The target was an addiction module antidote protein of the bacterial HigA family.

Target sequence: MRMFYPPHPGEILAELWLVSLKLTITQAAKNLNVTRKTVSALLNGKTGISPEMALRLELVFGKSAESWLSAQAAYDLW

Starting minibinder: QGIDVEELKRAIEEKLEEPYFRSKGPEFRERIAEALEGLEALAARGVIFTAEDLYAMPDEEAANVLVWLYLNYKRYKAAQ

Structure prediction before any mutation:
């Protein structure tokens, strides 16, 4: 299914983990082994999901790298 | 078009009780439930899918779609 006005992957990260688990940007950055600036840029839609970031997100949060990259592709195609 | 909004609402409610979605916590589930209050309005705006589509999705895809539903609900509410 192709979504009308699909979410940026950062919005998915925010809704499924940061909001749900009350995870701060600082905690997310530490868990992903990236800077707070990197996480903030993703959450604000300033950057997309690279394959490396997709693999980090899979390792830390359990959502497959393929799912992250699919969400990125859906957003980019919109 | 031809989408049974009540059938979709029930399907989403059932999905939220499945282990994958229960594990996302009450705040996520509450946000999706909030979006269901506007489901007819969202459908009129083209923000819709079938119950059959939802049941056919892997949990990870369904989660992306439910986030999509909620975010479009928020956009709709902000425009009121």
């Amino acid at each position: 299914m192709r979504m009308f006005y699909p979410p940026h992957p950062g919005e998915i990260l925010a809704e499924l983990w940061l909001v749900s688990l009350k995870l701060t940007i600082t905690q997310a950055a530490k868990n992903l082994n990236v800077t707070r600036k990197t996480v903030s840029a993703l959450l604000n839609g300033k950057t997309g999901i690279s394959p490396e970031m997709a693999l980090r997100l899979e390792l830390v949060f359990g959502k497959s790298a393929e799912s992250w990259l699919s969400a990125q592709a859906a957003y980019d195609l919109w | 078009q031809g989408i049974d909004v009540e059938e979709l609402k029930r399907a989403i409610e059932e999905k939220l009780e499945e282990p994958y979605f229960r594990s996302k916590g009450p705040e996520f589930r509450e946000r999706i439930a909030e979006a269901l209050e506007g489901l007819e309005a969202l459908a009129a705006r083209g923000v819709i899918f079938t119950a059959e589509d939802l049941y056919a999705m892997p949990d990870e895809e369904a989660a992306n779609v439910l986030v999509w539903l909620y975010l479009n609900y928020k956009r709709y509410k902000a425009a009121q």

Every structure and every effect on binding described here was computed, and none was measured.

We began with Phe28Trp and Glu61Leu, in the binder's third and fifth helices. The starting design had no reliable docked position, so neither old residue had known partners. Predicted target binding diminished. The mutant did not dock convincingly either, leaving no contacts to explain the decline.

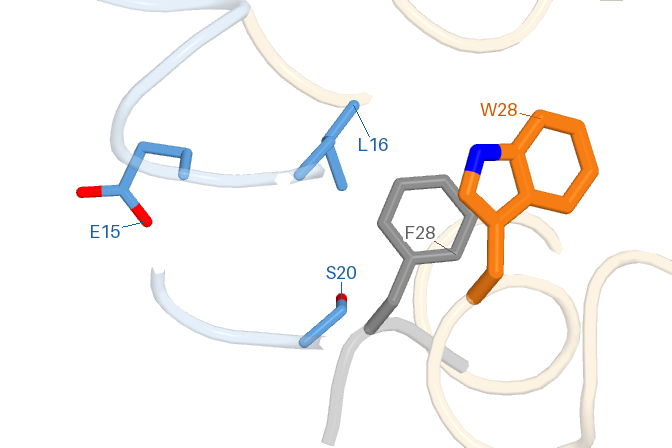
Phe28Trp near target Glu15, Leu16 and Ser20, with the old side chain gray, the new one orange and target residues blue. Dashes in these pictures mark polar contacts in a single prediction; the text goes by what most predictions agree on, which may be fewer bonds.

Next came Glu27Phe and Arg31Gln in helix 3, with Met57Tyr in a loop, again without known partners. The model suggested lower affinity than before. The placement stayed uncertain, and the cause with it.

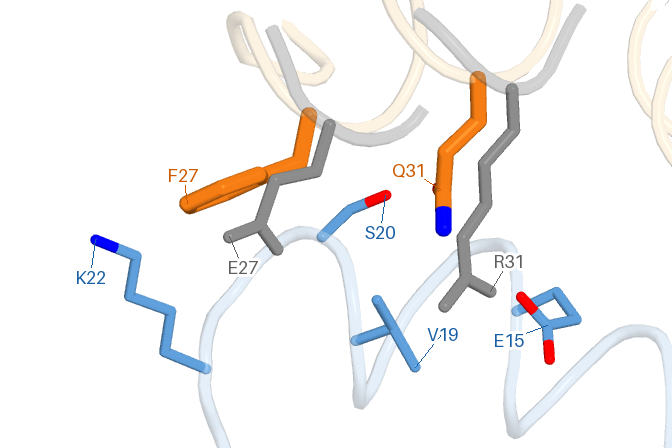
Glu27Phe and Arg31Gln near target Glu15, Val19, Ser20 and Lys22.

Glu60Met replaced an acid in helix 5 whose contacts were likewise unknown. This mutant was predicted to bind less strongly, and it too lacked a dependable binding mode.

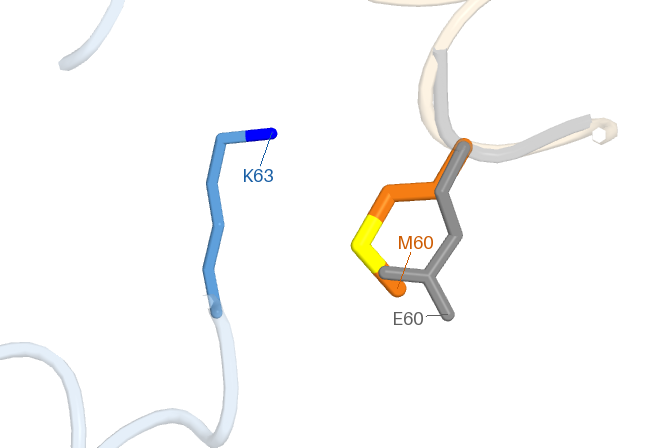
Glu60Met near target Lys63, with the old binder laid onto the new pose.

Glu60Asn and Tyr70Thr put smaller polar side chains on that same unplaced helix. What we got was essentially no shift in predicted binding. Docking remained unresolved, and the starting sequence stayed the working design.

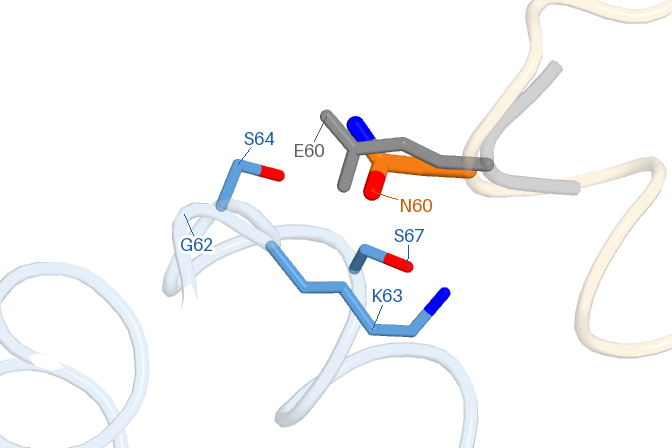
Glu60Asn near target Gly62, Lys63, Ser64 and Ser67.

Lys24Arg in helix 2 and Asn72Gln in helix 5 lengthened residues with no established partners. Against the target, this mutant performed better in the model and became the working design. Now a credible complex appeared. Arg24 hydrogen-bonded to the target's Leu16 backbone and, through its own backbone, to target Ser20. Gln72 bonded to the backbone of target Phe4 and Tyr5. Extra reach may have helped, though we could not divide the credit.

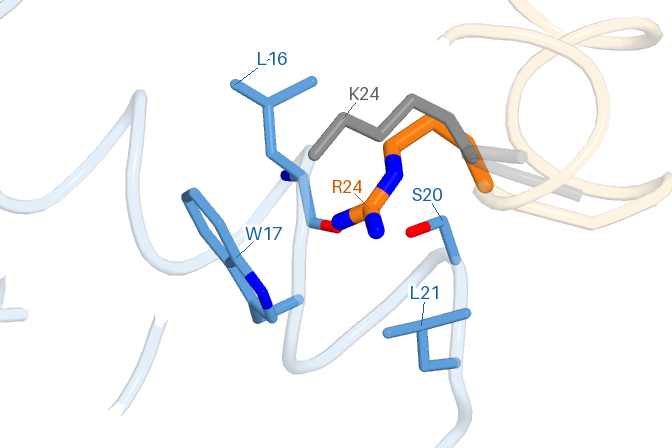
Lys24Arg near target Leu16, Trp17, Ser20 and Leu21.

Glu61Asp shortened a helix 5 acid that had no consistent hold on the target. Predicted binding was enhanced, and we kept the mutation. Asp61 hydrogen-bonded to target Ser67, perhaps because the shorter chain positioned its carboxylate better. Binder Val47 and Gln72 also settled against target Phe4, while binder Trp68 left target Met1.

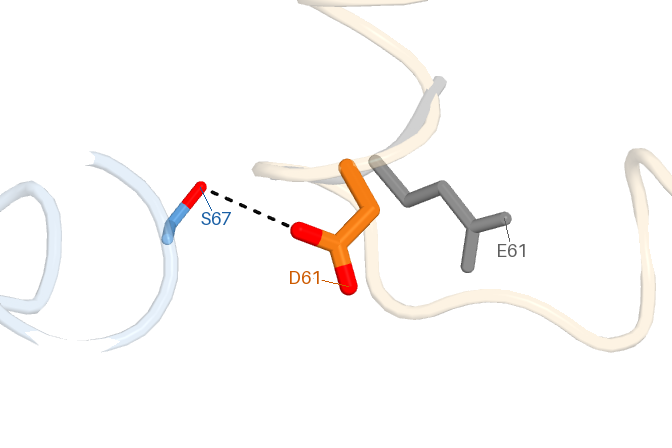
Glu61Asp near target Ser67.

Arg24Lys and Phe28Val altered the arginine bonded to target Leu16 and Ser20, and a helix 3 ring resting on that same leucine. The model put affinity far lower than before. The complex was no longer well defined, plausibly because both holds around target Leu16 were disturbed at once.

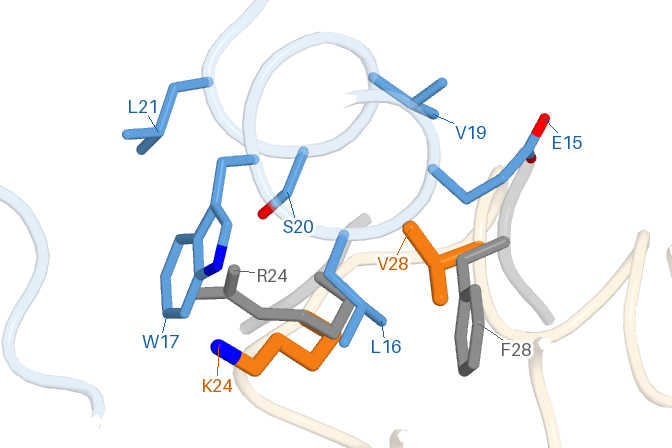
Arg24Lys and Phe28Val near target Glu15, Leu16, Trp17, Val19, Ser20 and Leu21.

Glu27Arg reversed a charge that formed a salt bridge with target Lys22, and Ile48Ser changed a loop residue grazing target Met1. This mutant was predicted to bind more strongly, and it became the working design. Yet Arg27 lay against the like-charged target Lys22, Ser48 still only grazed Met1, and binder Asp61 lost its hydrogen bond. The contacts did not explain the gain.

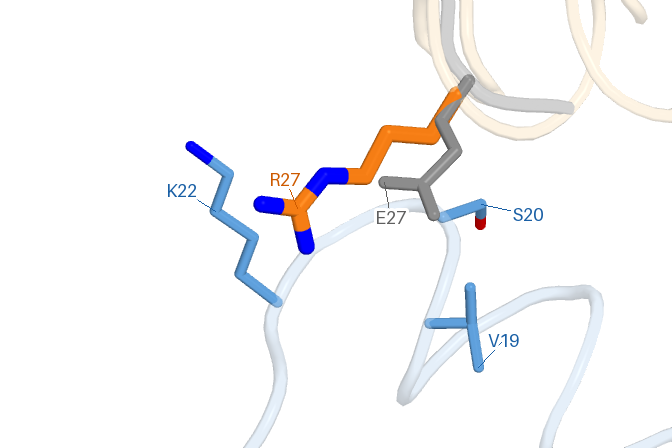
Glu27Arg near target Val19, Ser20 and Lys22.

Asp61Glu came with Val67Ala. The aspartate now only brushed target Ser67, while the valine, in helix 5, nestled against target Ile12, Glu15 and Leu16. What we got was a steep decline in predicted binding, with no trustworthy complex. Alanine may have left that largely hydrophobic patch uncovered, but the mutant also undid an earlier favorable mutation.

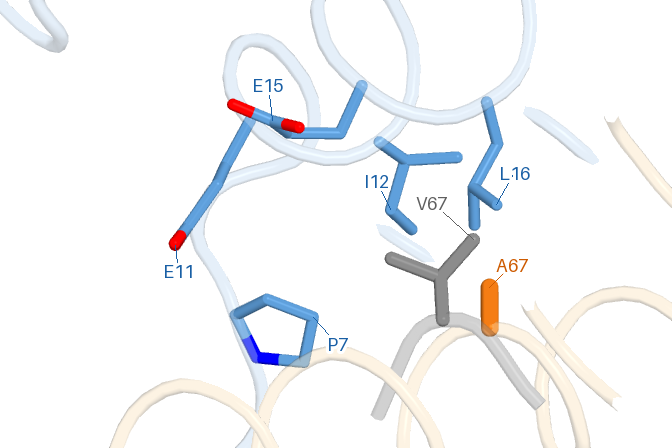
Val67Ala near target Pro7, Glu11, Ile12, Glu15 and Leu16.

Glu60Met was then tried on this working design, where the glutamate lay against target Lys63 and Ser67 and hydrogen-bonded to target Lys63 and Ser64. The mutant performed far worse in the model, and its placement became uncertain. Methionine probably could not stand in for a carboxylate on so polar a surface.

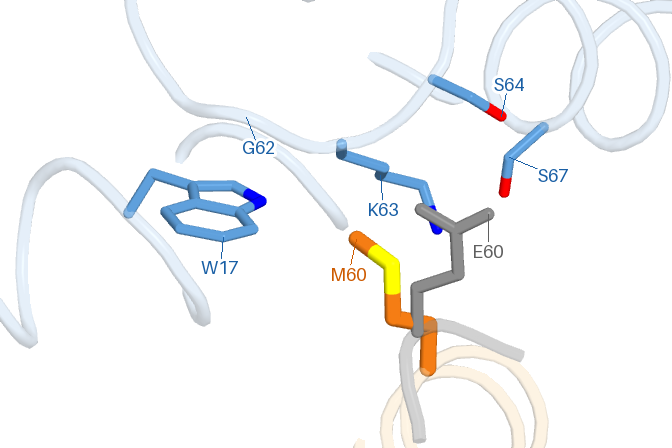
Glu60Met near target Trp17, Gly62, Lys63, Ser64 and Ser67.

Asp53Glu lengthened a helix 4 residue with no lasting contact. Asn64Ser shortened a helix 5 residue that touched target Ile12 and hydrogen-bonded to target Lys63 and Ser67. Predicted binding was enhanced, and both were carried forward. Ser64 kept the Ile12 and Lys63 contacts, while Glu53 and binder Met57 reached target Met1. Binder Arg24 traded its bond to target Leu16 for packing on Leu16 and Leu21, and binder Arg27 left target Lys22. Better packing and less repulsion may both have contributed.

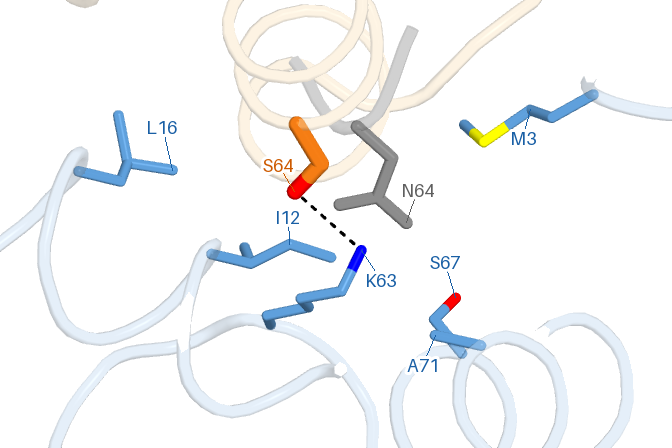
Asn64Ser near target Met3, Ile12, Leu16, Lys63, Ser67 and Ala71.

Tyr20Leu, Arg27Tyr and Gln72Met followed. Tyr20, in helix 2, skimmed target Leu16 and Trp17, Arg27 skimmed target Val19, and Gln72 bonded to the backbone of target Phe4 and Tyr5. The model suggested far lower affinity. Leu20 made no regular contact, Tyr27 leaned on Val19, and Met72 lay against Phe4 and Tyr5 without bonding. Losing the glutamine's amide was a plausible cause, though it was not isolated.

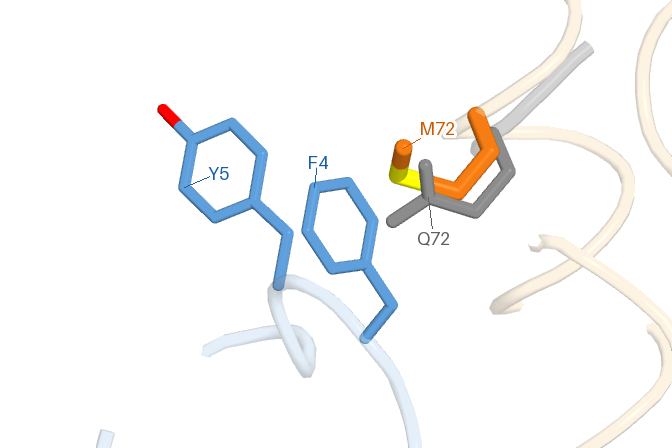
Gln72Met near target Phe4 and Tyr5.

Phe49Ile changed a loop residue resting on target Met1. Trp68Glu, in helix 5, replaced a ring that covered target Met3, Phe4 and Pro7 and bonded to the Phe4 backbone. This mutant was expected to bind much less strongly. Ile49 stayed on Met1, while Glu68 lost Phe4 and lay against target Met3, Pro7 and Ile12. A charge among nonpolar residues, with no salt bridge to offset it, may have been costly.

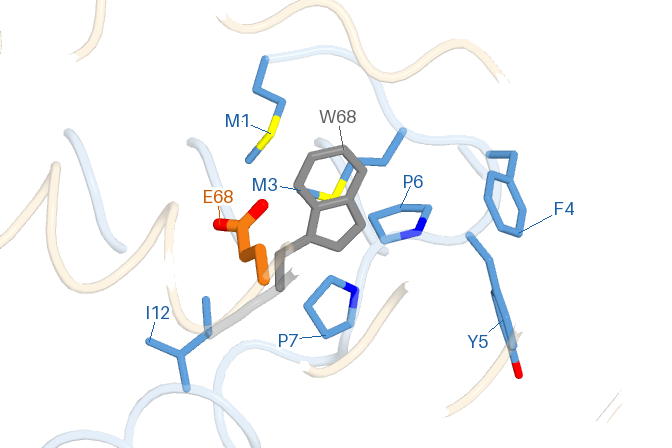
Trp68Glu near target Met1, Met3, Phe4, Tyr5, Pro6, Pro7 and Ile12.

Phe28Val, Val67Tyr and Gln72Ala came together. Phe28 sat on target Leu16, Val67 on target Glu15 and Leu16, and Gln72 held the backbone of target Phe4 and Tyr5. What we got was a decline in predicted binding. Val28 and Tyr67 kept those contacts, the tyrosine adding target Ile12, but Ala72 hardly reached Phe4. Suspicion again fell on the missing amide, without proof.

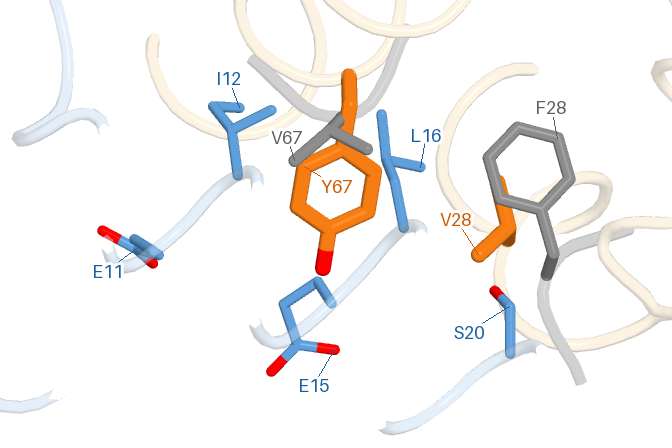
Val67Tyr and Phe28Val near target Glu11, Ile12, Glu15, Leu16 and Ser20.

Glu60Met returned, with the glutamate now simply lying against target Gly62 and Lys63. The mutant performed far worse in the model. Methionine touched the same residues, so contacts alone offered little explanation; an acid near the lysine may have mattered even without a steady bond.

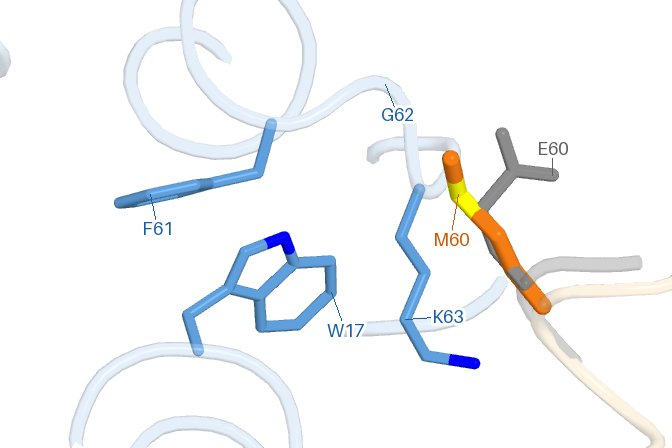
Glu60Met near target Trp17, Phe61, Gly62 and Lys63.

That same Glu60Met was then paired with Arg75Asn in helix 5. The arginine rested on target Tyr5, bonded to its backbone and formed a salt bridge with target Glu11. Predicted binding diminished sharply. Met60 additionally touched target Phe61, while Asn75 scarcely met Tyr5. Since Glu60Met alone had fared so poorly, this said little about the asparagine.

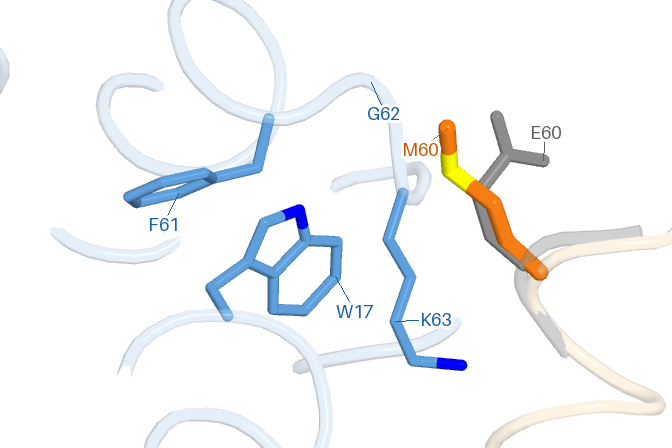
Glu60Met near target Trp17, Phe61, Gly62 and Lys63.

Phe49Ile, Trp68Glu and Arg75Asn were combined, replacing the ring on target Met1, the ring over target Met3, Phe4 and Pro7, and the arginine holding target Tyr5 and Glu11. The model suggested higher affinity than before, and all three were kept. Ile49 remained on Met1. Asn75 gave up the salt bridge but kept the packing and backbone bond at Tyr5. Glu68 lay against target Met1, Met3 and Ile12, and now formed a salt bridge with target Lys63. Adding Arg75Asn had thus turned a damaging pair into a predicted gain, perhaps by allowing a fit in which the glutamate found a countercharge.

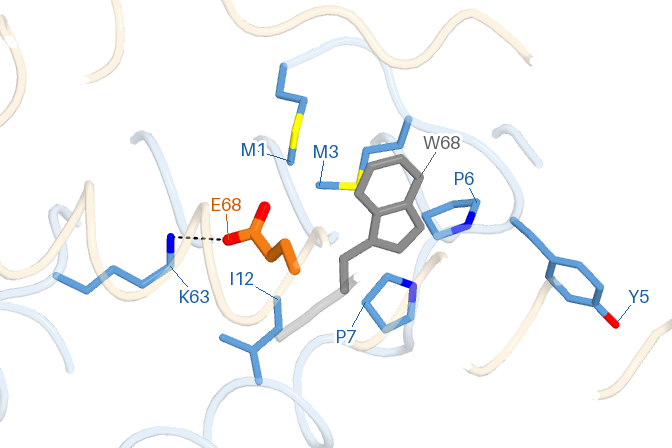
Trp68Glu near target Met1, Met3, Tyr5, Pro6, Pro7, Ile12 and Lys63.

That mutant was the best overall, with a confidently modelled interface and far better predicted binding than the start.

Final minibinder: QGIDVEELKRAIEEKLEEPYFRSRGPRFRERIAEALEGLEALAARGVSITAEELYAMPDEDAASVLVELYLQYKNYKAAQ

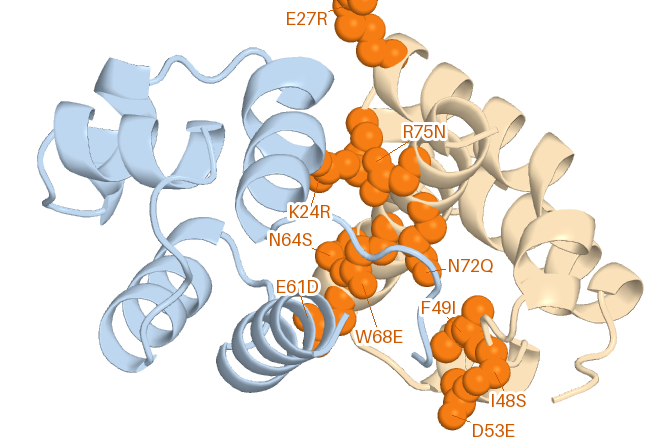
The final complex, with the target pale blue, the binder pale orange and side chains that differ from the start as orange spheres.

So what did this target want? Along its N-terminal stretch, from Met1 to Tyr5, the predictions favored nonpolar cover from binder Val47, Ile49, Val65, Leu69 and Tyr76, with the amides of binder Gln72 and Asn75 bonding to its backbone. Around target Ile12, Glu15 and Leu16, they favored hydrophobic packing from binder Val67 and Leu71, flanked by binder Arg24 on target Leu16 and binder Arg31 pairing with target Glu15. From target Gly62 to Ser67, they favored acidic or small polar binder residues: Glu60, Asp61, Ser64 and Glu68. Several of these positions were never varied alone, and some not at all.

The clearest thing to avoid was methionine at binder position 60. With less certainty, the predictions also disfavored removing the amide at 72, shrinking 28 or 67, and placing glutamate at 68 without a compensating charge, which it found only alongside Asn75.